# Editing a minibinder against thioredoxin

The starting design is a helical minibinder of 78 residues that sits against thioredoxin from Gammaproteobacteria.

Target sequence: MTKAAELIFDVDLEQFEEKVLIASKDTPILVDLWAEWCSPCLVIAPILKQLIEEYNGELKLAKVEVDEDENMKLAGRYQVRGFPTVLLIINGEETARFSGAKSLSFLRDFVEEHSGTSA

Starting design: SEQEREDREFAEVIRTYLEIAREALREGNKKLIRELLEVEKILHPRFVEVAKRNLADPEIQELMQRFMIILIDLMRAL

The two are predicted to dock like this:
């Protein structure tokens, strides 16, 4: 590639189809629906970053800040019931989700169980 | 402090909003639901600031979670 694809990136409603749904055909993507007011969102953010680093390019993280742009429409589309909510998207489809702050060991198990990949 | 008192008073406004919204959803009152969505646009930016000021307050954190979920429910009810 002329430039390595960014593994952790912000995405809004307009970009979601291309940067998440279509891109997930090549690499599983976690979607982090979060907000600045959300304490557990702030707790899990560095843990998600470490998870992505462990996967060496085989897992991406799309961050959706729900208070920006029209991003609450994405939270509505996925019927989010709490923040943070993290979706695992593979081949354009949500295959699993969790809500709330989780440990790194939980995140490793979650991705392995639902995508079949391990770091 | 004056800010803490103002934040508590605003939280009470939010609690009242949530009760009204829950009832509108239960009754399927779409006209009121549309009005509540307009009111939400006014309340939302201020509540974001209140919640950011009160990251360690579990009551305000829970209230903000409820506020966001009711917004989703109101939008989907139309």
């Amino acid at each position: 590639m002329t430039k390595a694809a960014e593994l952790i990136f912000d995405v809004d409603l307009e970009q979601f189809e291309e940067k998440v749904l279509i891109a997930s055909k090549d690499t599983p993507i976690l979607v982090d629906l979060w907000a600045e007011w959300c304490s557990p969102c702030l707790v899990i953010a560095p843990i998600l970053k470490q998870l992505i680093e462990e996967y060496n390019g085989e897992l991406k993280l799309a961050k959706v800040e729900v208070d920006e742009d029209e991003n609450m429409k994405l939270a509505g589309r996925y019927q989010v019931r709490g923040f943070p909510t993290v979706l695992l998207i593979i081949n354009g489809e949500e295959t699993a989700r969790f809500s709330g702050a989780k440990s790194l060991s939980f995140l490793r198990d979650f991705v392995e169980e639902h995508s079949g990949t391990s770091a | 402090s004056e800010q803490e008192r103002e934040d508590r008073e605003f939280a009470e406004v939010i609690r009242t909003y949530l009760e009204i919204a829950r009832e509108a959803l239960r009754e399927g009152n779409k006209k009121l639901i549309r009005e509540l969505l307009e009111v939400e646009k006014i309340l939302h930016p201020r509540f974001v600031e209140v919640a950011k000021r009160n990251l360690a307050d579990p009551e305000i954190q829970e209230l903000m979670q409820r506020f966001m979920i009711i917004l989703i429910d109101l939008m989907r009810a139309l």

Binder helices 2 and 3 and their connecting loop gather around target W37, and helix 3 continues across target F83 and M72. Salt bridges join binder K52 to target E36 and binder D73 to target R81. Below, residues belong to the binder unless marked as the target's.

Every structure and outcome here is computed, not measured. Each variant is built on, and compared with, the incumbent, the best design so far.

## A51T

What does threonine do at this helix 2 position?

Result: A51T is computed to be neutral and is not kept. Threonine lies against target W37 as alanine does, while L55 loses contact with target L42.

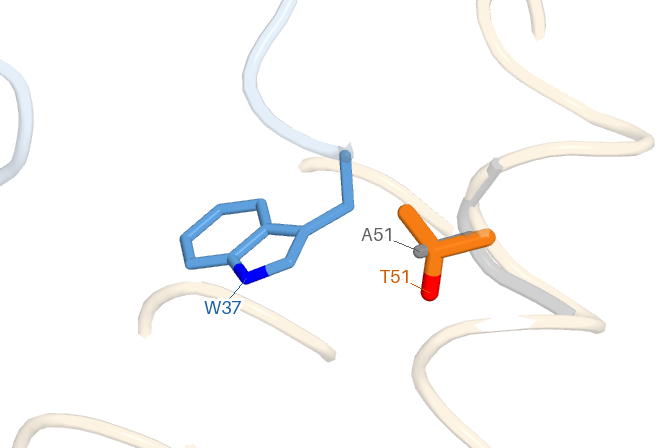
A51T beside target W37, with the old side chain gray, the new one orange and the target blue. Only one of the repeated predictions is pictured each time, with dashes for its possible hydrogen bonds; the text counts only contacts that most of the models share.

## L71K

Can lysine replace leucine on helix 3?

Result: L71K is computed to be unfavorable. Leucine rests on target M72, whereas the variant has no reliable placement. A charge probably suits that nonpolar contact poorly.

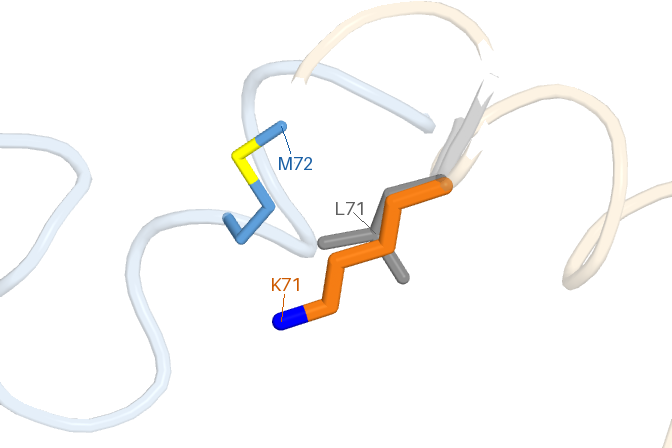
L71K beside target M72.

## L55M+L71K

What if methionine in the loop accompanies that lysine?

Result: The pair is computed to be unfavorable. L55 normally touches target W37 and L42, but the new contacts are uncertain. Since L71K is a setback alone, methionine need not be responsible.

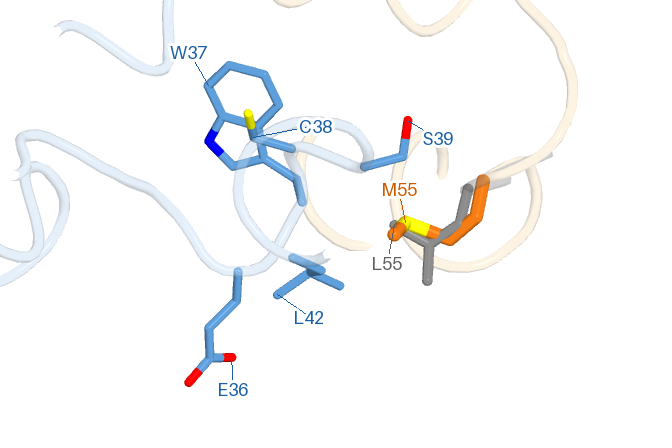
L55M with target W37, S39 and L42.

## Q65L+R76Q

How does helix 3 respond to replacing two polar residues?

Result: These edits are computed to be strongly unfavorable, leaving no dependable pose. In the incumbent, Q65 and R76 hydrogen-bond to the backbone of target F83 and G76, respectively. Leucine's side chain cannot hydrogen-bond and glutamine is shorter than arginine, so either edit could contribute.

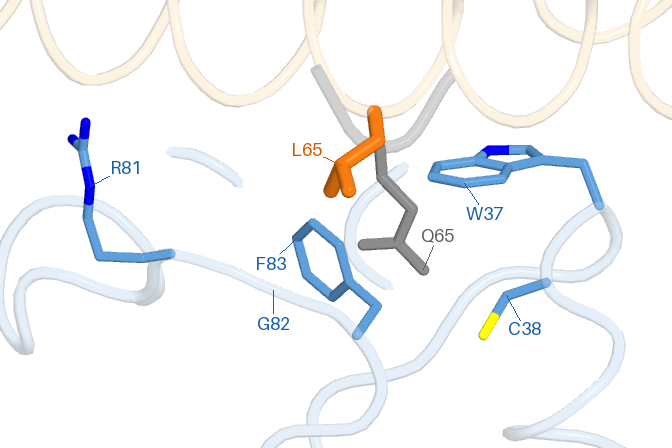
Q65L with target W37 and F83.

## L71M+D73N

What follows from two conservative edits on helix 3?

Result: Together they are computed to be unfavorable, and the placement becomes uncertain. L71 meets target M72, and D73 pairs with target R81. Neutral asparagine cannot keep that salt bridge, a plausible cost, though neither edit is isolated.

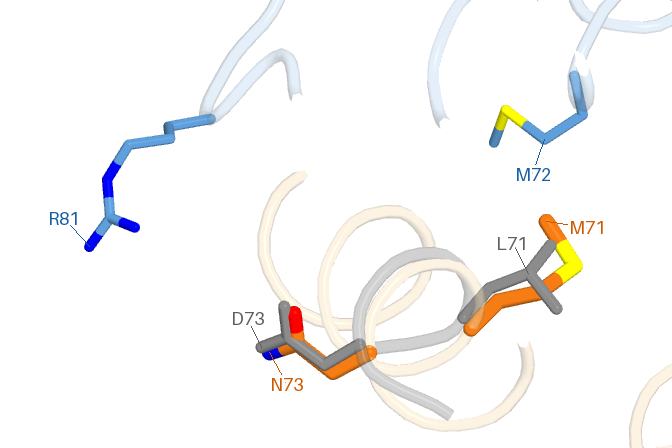
L71M+D73N with target M72 and R81.

## V39I+L55M

How does the loop methionine fare alongside isoleucine on helix 2?

Result: V39I+L55M is computed to be favorable and becomes the incumbent. M55 keeps the backbone hydrogen bond to target S39 and the contact with target L42, while its packing shifts from target W37 to target S39. Position 39 of the binder has no lasting target contact before or after. Either edit may supply the gain.

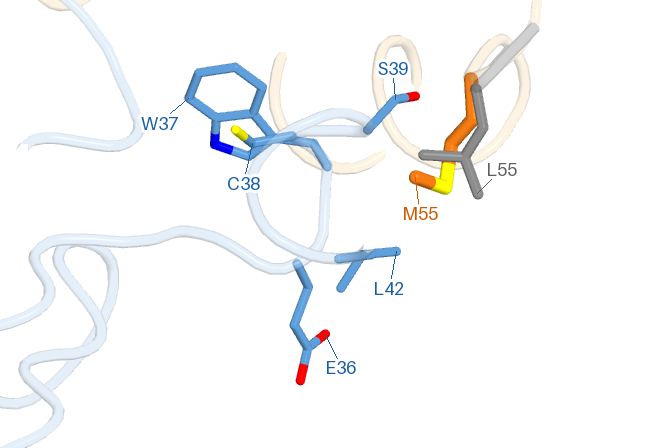
L55M with target W37, S39 and L42.

## L71V

What does a smaller nonpolar residue do here on helix 3?

Result: The edit is computed to be neutral, so leucine stays. Valine still reaches target M72, and M68 gains contact with target V66. Nonpolar character seems to matter more than leucine's full length.

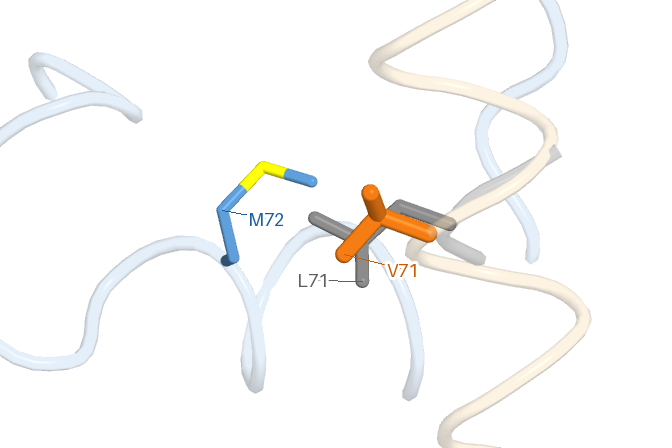
L71V beside target M72.

## M68R

Can arginine take this place in the middle of helix 3?

Result: M68R is computed to be strongly unfavorable. Methionine nestles among target W37, M72 and F83, while the variant cannot be placed with confidence. Burying a charge in this hydrophobic patch is probably costly.

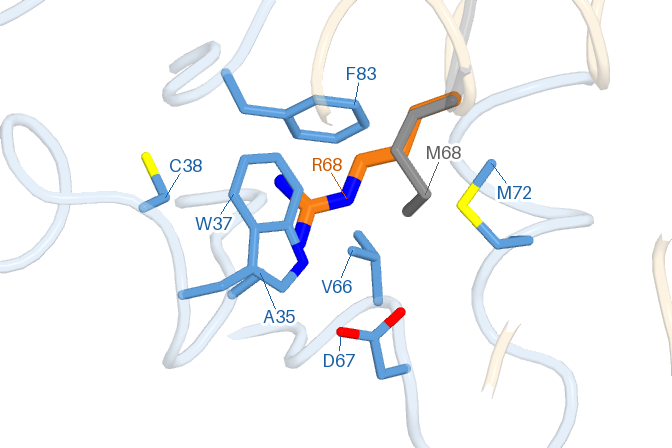
M68R laid onto the earlier design's pose, with target W37, M72 and F83.

## V48E

What happens when this helix 2 valine becomes glutamate?

Result: The change is computed to be unfavorable. Valine touches target W37, and the variant's position is unresolved. A carboxylate is likely a poor partner for that aromatic surface.

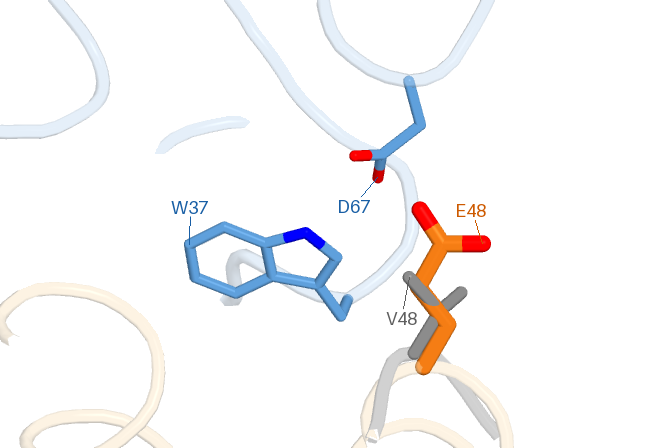
V48E laid onto the earlier design's pose, with target W37 and D67.

## T16E

What does glutamate do on helix 1?

Result: Computed to be strongly favorable, T16E joins the incumbent. Neither residue makes steady contact with the target, so the contacts do not explain the gain. Glutamate's greater helix propensity is one possible contributor.

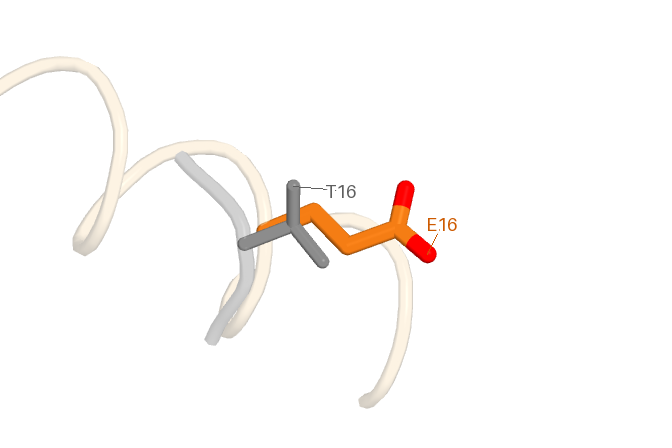
T16E, with no target residue close enough to draw.

## Q61E

How does glutamate compare with glutamine early in helix 3?

Result: Q61E is computed to be neutral and is not adopted. Glutamine hydrogen-bonds to the backbone of target W37 and S39. Glutamate bonds to target S39 and lies against target W37, C38 and S39. Meanwhile, V48 loses target W37 and M55 loses its backbone bond to target S39, so gains and losses may cancel.

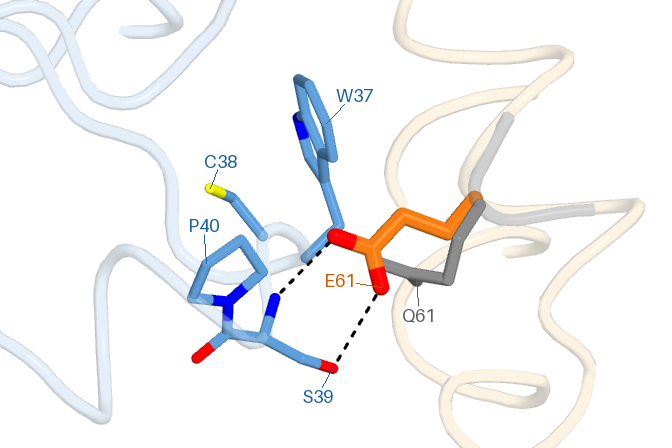
Q61E with target W37, C38 and S39.

## M64W+L71F

What do two aromatic residues do on helix 3?

Result: The combination is computed to be strongly unfavorable. Positions 64 and 71 still meet target W37 and M72, respectively, but Q65 comes away from target W37. The rings may crowd the interface.

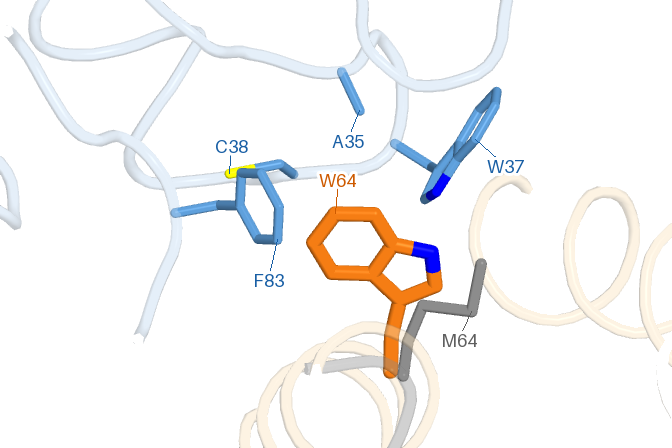
M64W with target A35, W37, C38 and F83.

## K52M

Can methionine stand in for lysine on helix 2?

Result: K52M is computed to be strongly unfavorable, with no trustworthy pose. Lysine lies along target W37 and pairs with target E36. Methionine offers a long chain but no charge, suggesting that the salt bridge matters.

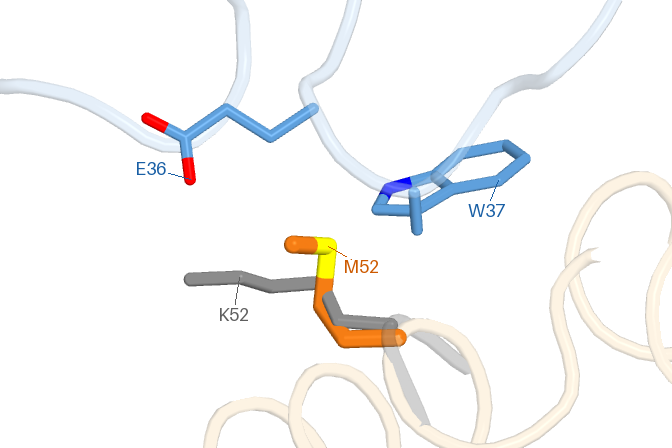
K52M with target E36 and W37.

## A51T

What does this helix 2 edit do in the present incumbent?

Result: This time A51T is computed to be favorable, and it is kept. Threonine retains alanine's contact with target W37, Q61 gains packing against target S39, and V48 loses target W37. The contrast with its earlier showing suggests that the effect depends on the rest of the sequence.

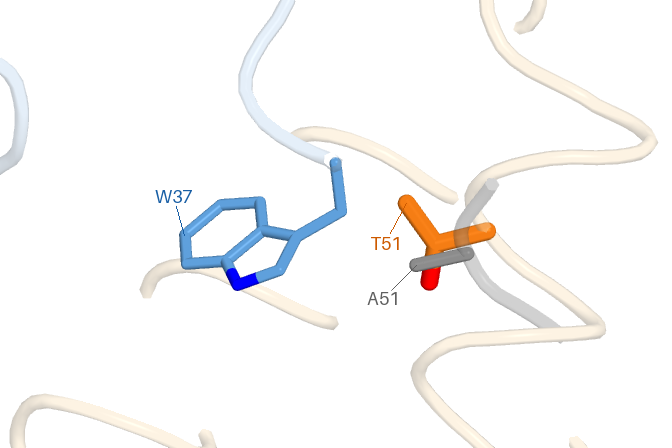
A51T beside target W37.

## M64W

How does the helix 3 tryptophan fare alone?

Result: By itself, M64W is computed to be unfavorable. Where methionine touches target W37, tryptophan also reaches target A35, C38 and F83. However, K52 loses its salt bridge, and Q65 and M68 lose target W37. The bulky ring apparently gains contacts at its neighbors' expense.

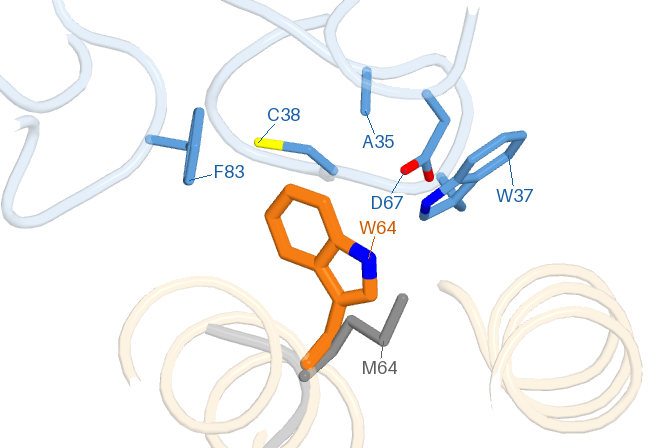
M64W with target A35, W37, C38 and F83.

## Q61N+L71Y

What do a shorter amide and a tyrosine bring to helix 3?

Result: This variant is computed to be strongly unfavorable. Asparagine only grazes target W37 and S39, probably too short for glutamine's hydrogen bonds. Tyrosine keeps contact with target M72, but M55 and Q65 lose target W37, and I72 loses target V80. The two edits' effects cannot be separated.

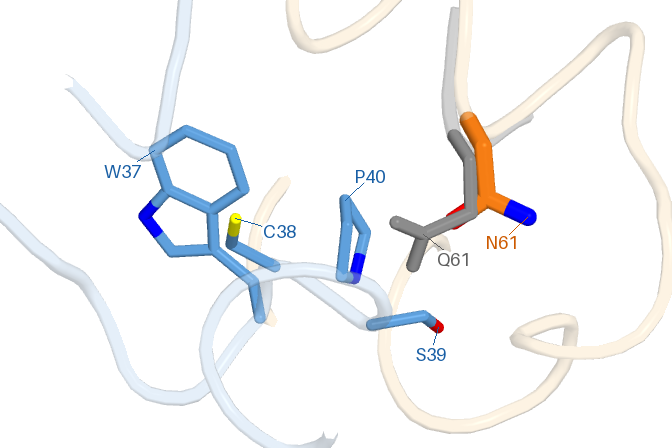
Q61N with target W37 and S39.

## K52S

What about serine in place of the helix 2 lysine?

Result: Serine is computed to be strongly unfavorable, and no clear placement emerges. It lacks lysine's reach along target W37 and, like methionine, has no charge to pair with target E36. The missing charge is the likely common cause.

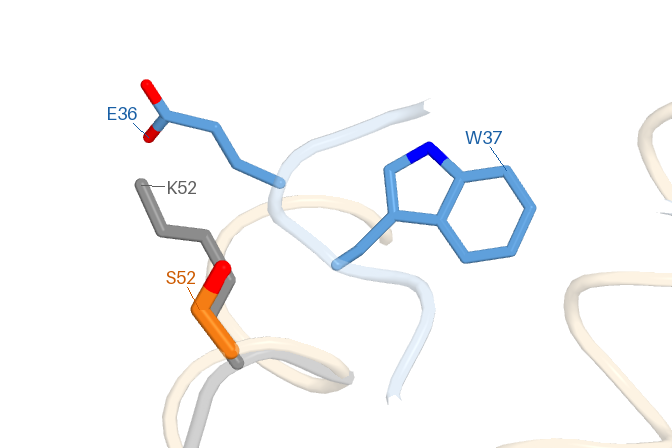
K52S with target E36 and W37.

## R46E+I70A

What comes of reversing a charge on helix 2 and trimming a side chain on helix 3?

Result: The pair is computed to be favorable and is carried forward. Neither position steadily touches the target before or after, and M55 and Q61 each give up hydrogen bonding to target S39, though Q61 still bonds to its backbone. The contacts leave the gain unexplained, and neither edit can claim it alone.

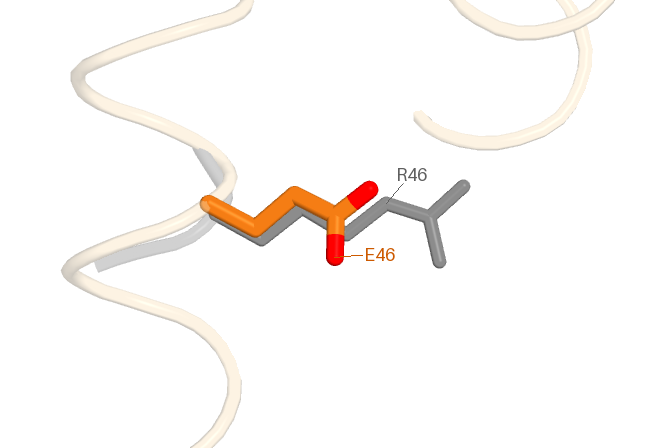
R46E, with no target residue close enough to draw.

## M75Q

Can glutamine replace methionine near the end of helix 3?

Result: M75Q is computed to be strongly unfavorable. In the incumbent, M75 rests against target M72, while the variant has no reliable pose. A polar amide probably matches that nonpolar side chain poorly.

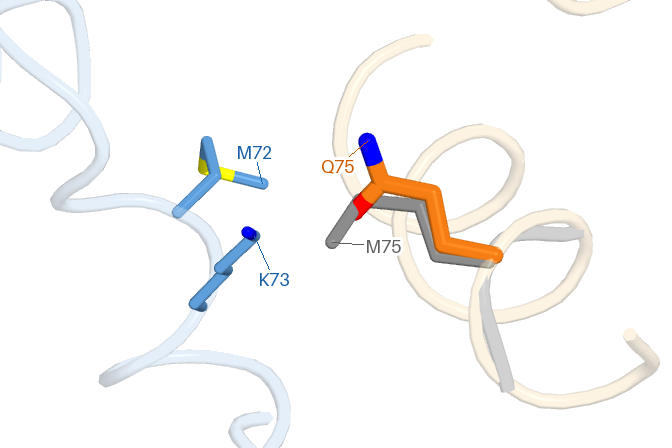
M75Q laid onto the earlier design's pose, with target M72 and K73.

## T16E+V39I+R46E+A51T+L55M+I70A

The best design overall carries these edits. Together they are computed to be strongly favorable relative to the start, with a confidently predicted interface.

Final design: SEQEREDREFAEVIREYLEIAREALREGNKKLIRELLEIEKILHPEFVEVTKRNMADPEIQELMQRFMIALIDLMRAL

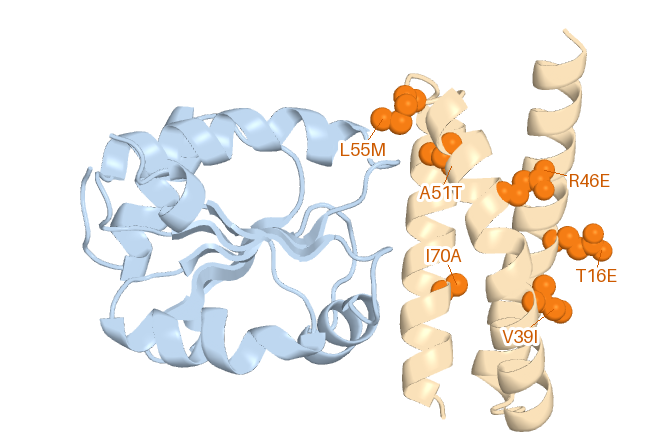
The final complex, with the target pale blue, the binder pale orange and side chains that differ from the start as orange spheres.

## What this target wants

The predictions favor nonpolar side chains of moderate size over target W37, M72 and F83, supplied by M64, M68, L71, I72 and M75, with valine tolerated at 71. T51 and M55 add packing around target W37.

Around this core, they favor a positive residue at 52 facing target E36, and glutamine or glutamate at 61 reaching target S39. The best design also retains Q65 and R76 for hydrogen bonds to the target backbone and D73 for target R81, although these are tested only in paired edits. Positions away from the interface count too, notably glutamate at 16.

The predictions argue against glutamate at 48, positive charge at 68 or 71, a polar amide at 75, an uncharged residue at 52 and tryptophan at 64. Aromatic rings at 71 and a shorter side chain at 61 are also suspect, on the evidence of paired edits alone.